The target is the gliding motility lipoprotein GldH from Apibacter.

Target sequence: MKKIVSFFILVTFLSQCKNNYEFSEVKNINNTWLKTDTLKFNVKIKNPQEKKNINFIVRNNNEYPFMNIYFFVQIKKGDTIIQKMDTVNYNLSDVTGKWLGKGMGEVKEIYYRYKENFSFPKEGDYTISIVQGMRKDTLVGIEDFGVSIE

Starting minibinder sequence: SEELDEELEKEEITEEEEAFIKSTHAPMFKGEVLSEEQIEEELKELRLQYRLVRRLFAGEKVKAKN

Predicted complex (target, then binder):
Amino acid sequence: MKKIVSFFILVTFLSQCKNNYEFSEVKNINNTWLKTDTLKFNVKIKNPQEKKNINFIVRNNNEYPFMNIYFFVQIKKGDTIIQKMDTVNYNLSDVTGKWLGKGMGEVKEIYYRYKENFSFPKEGDYTISIVQGMRKDTLVGIEDFGVSIE
Amino acid sequence: SEELDEELEKEEITEEEEAFIKSTHAPMFKGEVLSEEQIEEELKELRLQYRLVRRLFAGEKVKAKN
């Protein structure tokens, strides 16, 4: 009895360690995203010994013409590449054209887990760079793109 | 733009970079319905895109012409 209660108390305390997001920012793209536009998120890492989860937030409207979206991603600290150019592909709709994102109006929001348990090697400032990979000179239908780190 | 594409075509792509490009789009190349000609045309476009993004991530300012 005592051992079980002590174990539950310890697990409960450990599950309550986070109070704040490490980083959260959403950039307004405002419906048109040029293939030459690089989104840059300047992230300050204070506790590099703790592994981080990196999420992307995408908000689309009904003008978005594709089922999926590609992103090119890079992470740097100054001139040092931390994450080499990476390509990810996420679905915004299912095969029937129903948006997977949530929202009451025309704008739908969805979160993607880009990295789980990612290690930043040092404290300090990092740049996460994002380019749309849909090969359109101008990609229509994305309202906002964001990054959160927890 | 045509001027940007012409500049990008001159840039070299290493064997590692070529492998990255092909692996990122591997399902397209697994003998589905694409002919060899269609695959080569897709590869040309993917290489141009890769070169553009490589410039952007290096901090170069690139102006798209409308």
């Amino acid at each position: 009895m005592k051992k079980i209660v002590s174990f539950f108390i310890l697990v409960t305390f450990l599950s309550q360690c986070k109070n704040n997001y490490e980083f959260s920012e959403v950039k307004n793209i405002n419906n048109t995203w040029l293939k030459t536009d690089t989104l840059k998120f300047n992230v300050k890492i204070k506790n590099p010994q703790e592994k981080k989860n990196i999420n992307f937030i995408v908000r689309n409207n009904n003008e978005y013409p594709f089922m999926n979206i590609y992103f090119f991603v890079q992470i740097k600290k100054g001139d040092t590449i931390i994450q080499k150019m990476d390509t990810v592909n996420y679905n915004l709709s299912d095969v029937t054209g129903k948006w997977l994102g949530k929202g009451m109006g025309e704008v739908k929001e969805i979160y993607y887990r880009y990295k789980e348990n990612f290690s930043f090697p040092k404290e300090g400032d990092y740049t996460i760079s994002i380019v749309q990979g849909m090969r359109k000179d101008t990609l229509v239908g994305i309202e906002d793109f964001g990054v959160s780190i927890e | 733009s045509e001027e940007l594409d012409e500049e990008l075509e001159k840039e070299e792509i290493t064997e590692e970079e070529e492998a990255f490009i092909k692996s990122t789009h591997a399902p397209m190349f697994k003998g589905e319905v694409l002919s060899e000609e269609q695959i080569e045309e897709e590869l040309k476009e993917l290489r141009l895109q890769y070169r553009l993004v490589r410039r952007l991530f290096a901090g170069e300012k690139v102006k798209a012409k409308n």

All structures and changes in binding described here are computed predictions, not measurements.

## Variant 1: Tyr50→Leu

Tyr50, in the binder's third helix, rests against target Met85. The change to leucine is predicted to hurt binding greatly. Leu50 touches target Phe72 and Met85, but the binder shifts, gaining contacts with target Tyr70 and Phe66 while its second helix leaves Met85, Asp86 and Thr87. The larger ring may be needed to seat the binder.

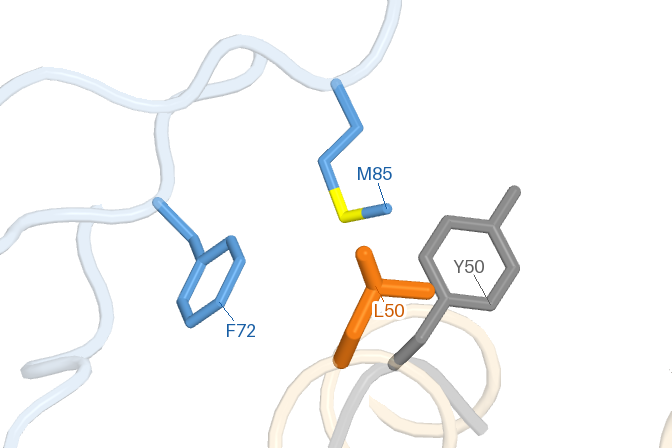
Tyr50→Leu beside target Phe72 and Met85, with the old side chain gray, the new one orange and target residues blue. Only one of the repeated predictions is pictured each time, with dashes for its possible hydrogen bonds; the text counts only contacts that most of the models share.

## Variant 2: Leu46→Ile

Leu46, in the third helix, lies against target Arg135. With isoleucine, predicted binding is flat. Ile46 keeps that contact, suggesting that either shape serves, although binder His25 loses target Tyr70. The starting design remains the parent sequence.

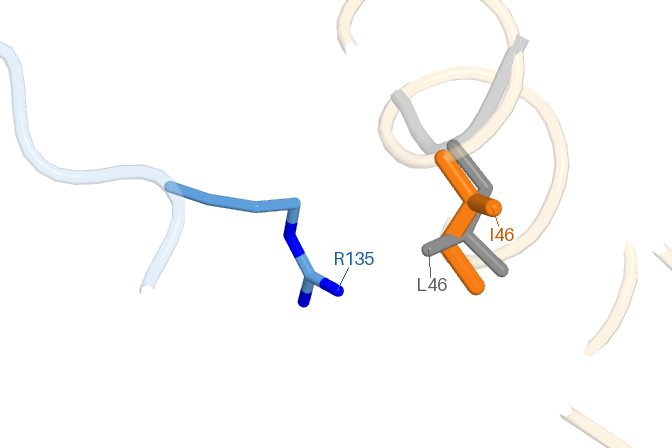
Leu46→Ile beside target Arg135.

## Variant 3: Phe20→Met + Leu46→Glu + Leu52→Ala + Phe57→Leu

Binder Phe20 touches target Met85 and Asp86, Leu46 meets Arg135, and Leu52 meets Lys35 and Thr36. Binder Phe57 nestles among target Thr38, Phe72, Val73, Gln74, Met85, Ser129 and Val131. When these mutations are introduced, the modelled complex is weaker.

The binder shifts: Met20 meets target Asp86 and Thr87, Glu46 only grazes Arg135, Ala52 loses contact, and Leu57 retains just Gln74 and Met85. Reduced nonpolar packing is a likely cause, though no mutation is isolated.

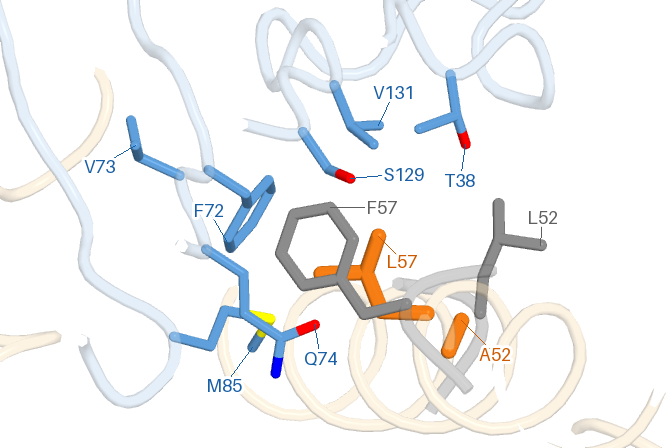
Phe57→Leu and Leu52→Ala, with target residues including Phe72, Gln74, Met85 and Val131.

## Variant 4: Glu32→Lys

Glu32 sits in a binder loop without lasting target contact. Carrying lysine, the binder is improved in predicted binding. Lys32 makes no lasting contact either, so contacts do not explain the gain. This variant becomes the parent sequence.

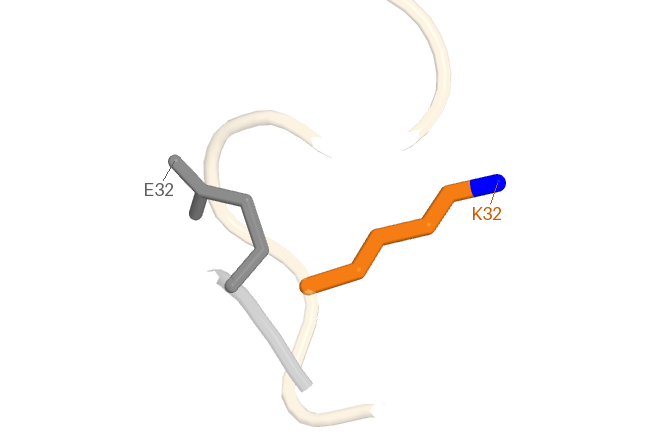
Glu32→Lys, with no target residue close enough to draw.

## Variant 5: Leu4→Lys + Asp5→Glu + Phe20→Tyr + Leu52→Pro

Leu4 and Asp5, in the binder's first helix, brush target Lys35. Binder Phe20 touches target Met85, and Leu52 lies against Lys35 and Thr36. This variant is a far weaker predicted hit than the parent sequence, and its placement on the target is uncertain. Pro52 is the leading suspect, since proline interrupts the backbone hydrogen bonding of a helix.

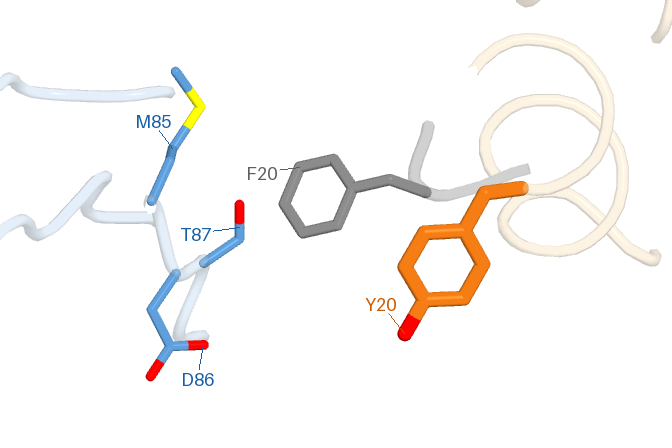
Phe20→Tyr near target Met85, Asp86 and Thr87, with the variant laid onto the earlier design's pose.

## Variant 6: Thr14→Asp + Phe20→Tyr + Thr24→Ile + His25→Leu

Binder loop residue Thr14 is clear of the target. In the second helix, Phe20, Thr24 and His25 touch target Met85, Thr87 and Tyr70, respectively. Predicted binding after these mutations is stronger, and all four enter the parent sequence.

Tyr20 keeps the Met85 contact and hydrogen bonds to the target backbone at Met85 and Thr87, and to the Thr87 side chain. Ile24 still meets Thr87, while Asp14 and Leu25 make no stable contact. Binder Met28 and Ala64 pick up target Tyr70 and Thr36, and Leu46 releases Arg135. The added hydroxyl plausibly anchors the helix, though the credit cannot be divided.

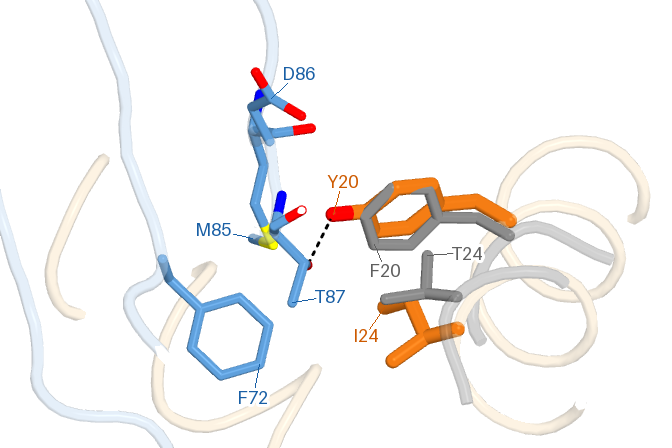
Phe20→Tyr and Thr24→Ile beside target Phe72, Met85, Asp86 and Thr87.

## Variant 7: Asp14→Thr + Tyr20→Phe + Leu25→Phe + Arg51→Lys

Of these binder residues, only Tyr20 engages the target, at Met85 and Thr87. The changes are predicted to hurt binding. Phe20 loses the hydrogen bonds and merely skims target Thr87, while the other three remain out of contact. This points to the tyrosine hydroxyl, without isolating it.

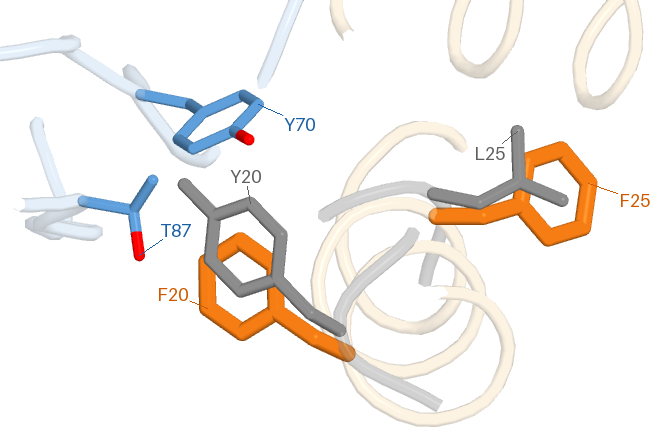
Tyr20→Phe and Leu25→Phe with target Tyr70 and Thr87, the old binder laid onto the new pose.

## Variant 8: Glu11→Asp + Pro27→Ala

Neither Glu11, in a binder loop, nor Pro27, in the second helix, holds a target contact. With both mutations, predicted binding is up, and both join the parent sequence. The new residues add no contacts to explain this. Alanine may steady the helix, but its effect cannot be separated from that of Asp11.

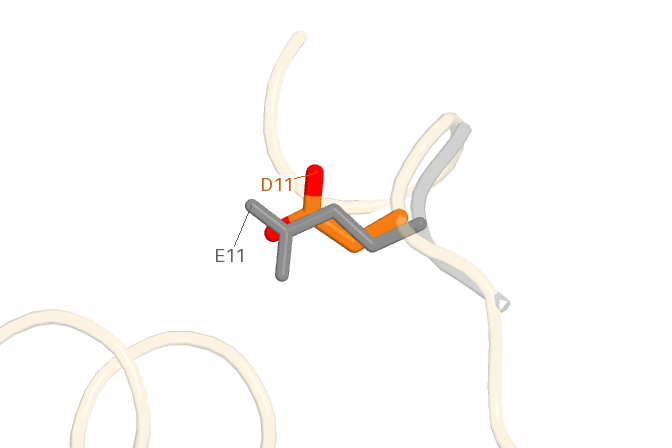
Glu11→Asp, with no target residue near enough to show.

## Variant 9: Leu56→Glu + Ala64→Trp

Leu56, in the third helix, lies against target Thr36 and Val131; binder loop residue Ala64 grazes Thr36. When these mutations are introduced, the modelled complex is much weaker. Glu56 keeps target Thr36 and hydrogen bonds to Thr38, but loses Val131. Trp64 meets Thr36, which binder Val62 now leaves. A charge on a partly nonpolar surface, the bulk of tryptophan, or both may be responsible.

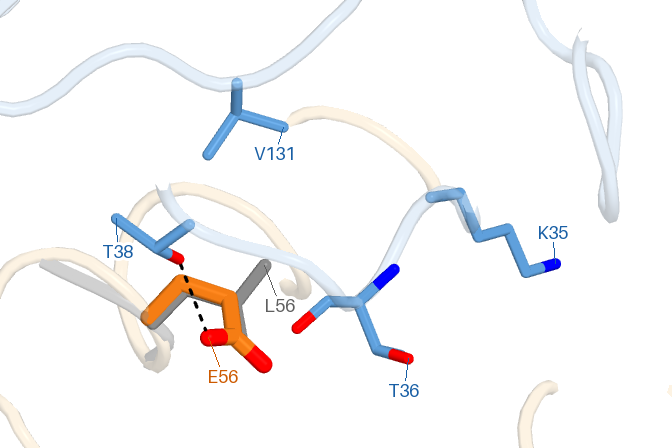
Leu56→Glu beside target Lys35, Thr36, Thr38 and Val131.

## Variant 10: Tyr20→Val

Binder Tyr20 hydrogen bonds to target Met85 and Thr87. Carrying valine instead, the binder is impaired in predicted binding. Val20 loses contact, and the salt bridge from binder Glu16 to target Lys84 disappears. This single mutation shows that tyrosine contributes, probably through both reach and hydrogen bonding.

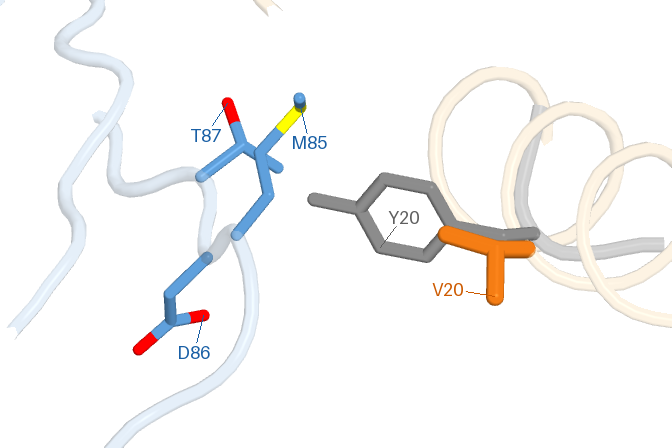
Tyr20→Val near target Met85, Asp86 and Thr87.

## Variant 11: Leu56→Gln + Ala64→Leu

Binder Leu56 covers target Thr36 and Val131, and Ala64 brushes Thr36. This variant is a predicted hit comparable to the parent sequence, which is retained. Gln56 loses target Val131 but keeps Thr36, hydrogen bonding to Thr38 and the backbone of Lys35 and Thr36. Leu64 reaches target Leu34, Lys35, Thr36 and Asp137. These gains may offset the lost packing, without the charge that glutamate brings.

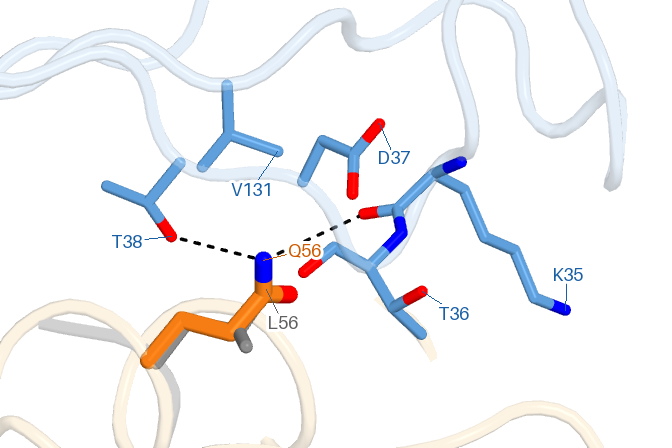
Leu56→Gln beside target Lys35, Thr36, Asp37, Thr38 and Val131.

## Variant 12: Tyr20→Thr + Ile24→Met

Binder Tyr20 and Ile24 both meet target Thr87, and Tyr20 also holds Met85. Predicted binding after these mutations is much weaker. Thr20 makes no lasting contact, and Met24 touches target Phe72 instead. Threonine's hydroxyl apparently cannot reach far enough, and the pair gives up both holds on Thr87.

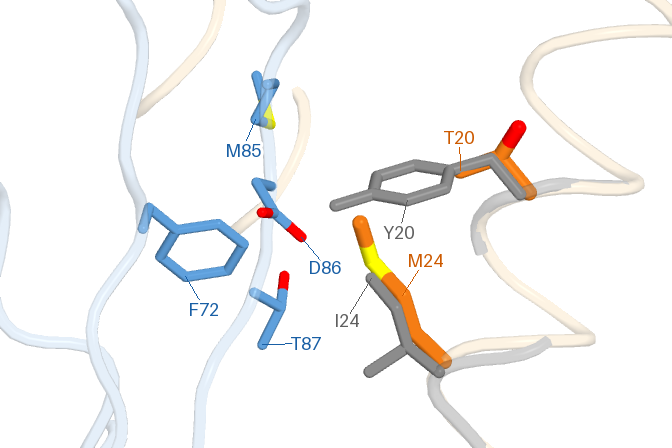
Tyr20→Thr and Ile24→Met with target Phe72, Met85, Asp86 and Thr87.

## Variant 13: Leu52→Tyr + Lys65→Gln

Binder Leu52 lies against target Lys35 and Thr36, while loop residue Lys65 has no stable contact. The changes are predicted to hurt binding severely. Tyr52 keeps only Lys35, and Gln65 adds no contact. Binder Val53 gains target Val131, but Tyr20, Leu56 and Val62 lose their packing against Met85, Val131 and Thr36, respectively. The ring may be too bulky here, disturbing the wider fit.

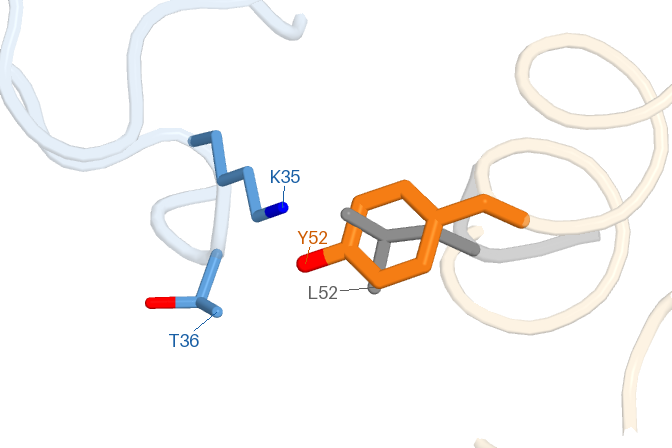
Leu52→Tyr beside target Lys35 and Thr36.

## Variant 14: Leu4→Gln + Arg54→Val

Binder Leu4 skims target Lys35 and Thr36, and Arg54, in the third helix, skims Met85. With both mutations, predicted binding is down. The same light contacts persist and offer no explanation; valine's poorer suitability for helices may contribute.

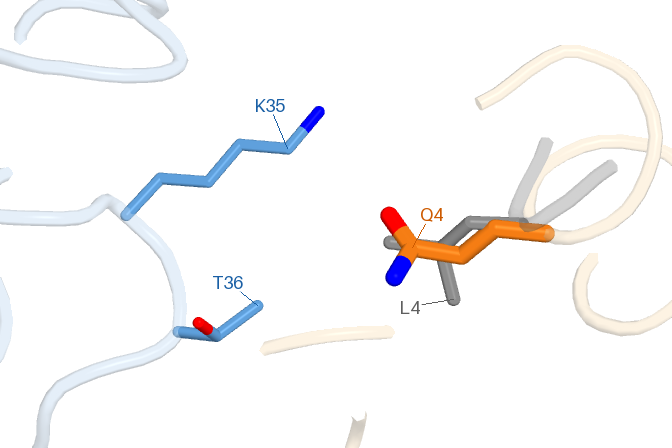
Leu4→Gln near target Lys35 and Thr36.

## Variant 15: Val62→Met

Val62, in the binder's last loop, touches target Thr36. When methionine is introduced, the modelled complex is about as tight as before. Met62 preserves the contact, suggesting room for either nonpolar side chain. The parent sequence stays unchanged.

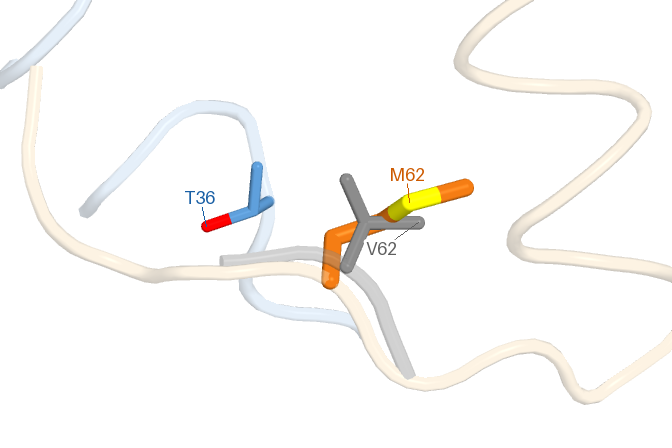
Val62→Met beside target Thr36.

## Variant 16: Gln49→Tyr + Leu56→Tyr

Gln49, in the third helix, touches target Phe72 and Arg135 and hydrogen bonds to the Gly133 backbone. Binder Leu56 meets target Thr36 and Val131. Carrying both tyrosines, the binder is greatly impaired in predicted binding and cannot be reliably placed on the target. Either ring could crowd the interface, and the glutamine amide is lost too.

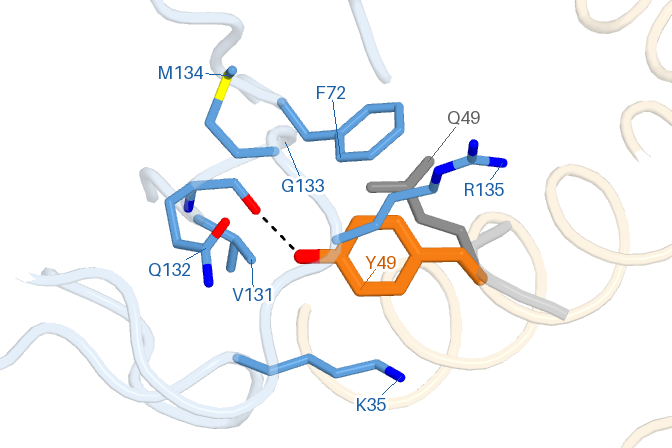
Gln49→Tyr with target residues including Phe72, Gly133 and Arg135.

## Variant 17: Glu42→Tyr

Glu42, in the third helix, forms a salt bridge with target Arg135. The tyrosine variant is a predicted hit comparable to the parent sequence and is not adopted. Tyr42 only grazes Arg135, but binder Glu45 takes over the salt bridge, probably compensating.

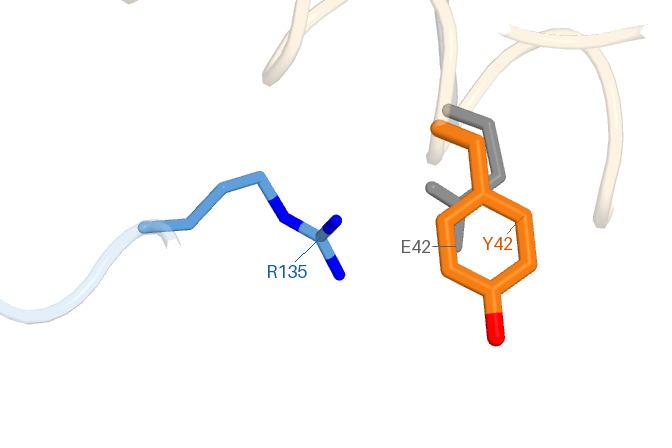
Glu42→Tyr beside target Arg135.

## The final design

Variant 8 is the best overall, with a confidently modelled interface and far stronger predicted binding than the starting design. It carries Glu11→Asp + Thr14→Asp + Phe20→Tyr + Thr24→Ile + His25→Leu + Pro27→Ala + Glu32→Lys.

Final sequence: SEELDEELEKDEIDEEEEAYIKSILAAMFKGKVLSEEQIEEELKELRLQYRLVRRLFAGEKVKAKN

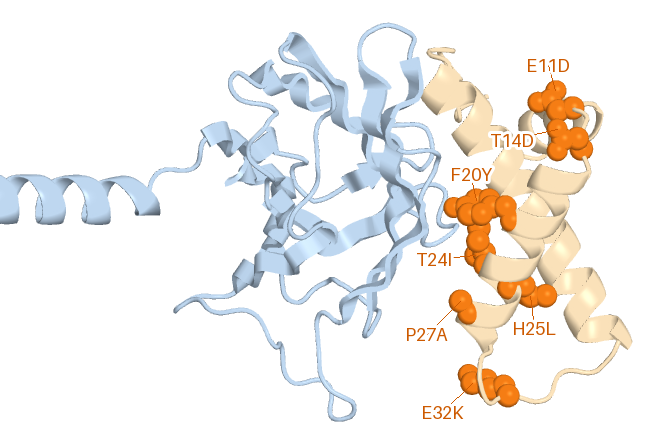
The final complex, with the target pale blue, the binder pale orange and side chains that differ from the start as orange spheres.

The predictions favor a binder whose third helix covers the target's strands around Phe72, Met85 and Val131 with nonpolar side chains. Binder Phe57 makes the broadest contact, supported by Tyr50, Val53 and Leu56, while Leu52 covers target Lys35 and Thr36 and Gln49 hydrogen bonds to Gly133. On the second helix, they favor tyrosine at position 20, long enough to hydrogen bond to target Met85 and Thr87, with Ile24 alongside.

The edges appear more forgiving: binder position 62 accepts valine or methionine, and either Glu42 or Glu45 can pair with target Arg135. Away from the interface, Lys32 and the Asp11–Ala27 pair are favored.

The predictions argue against shrinking binder Tyr20 or Tyr50. Less certainly, because these mutations come in combinations, they disfavor leucine at 57, alanine, proline or tyrosine at 52, glutamate at 56, and large rings at 49, 56 or 64.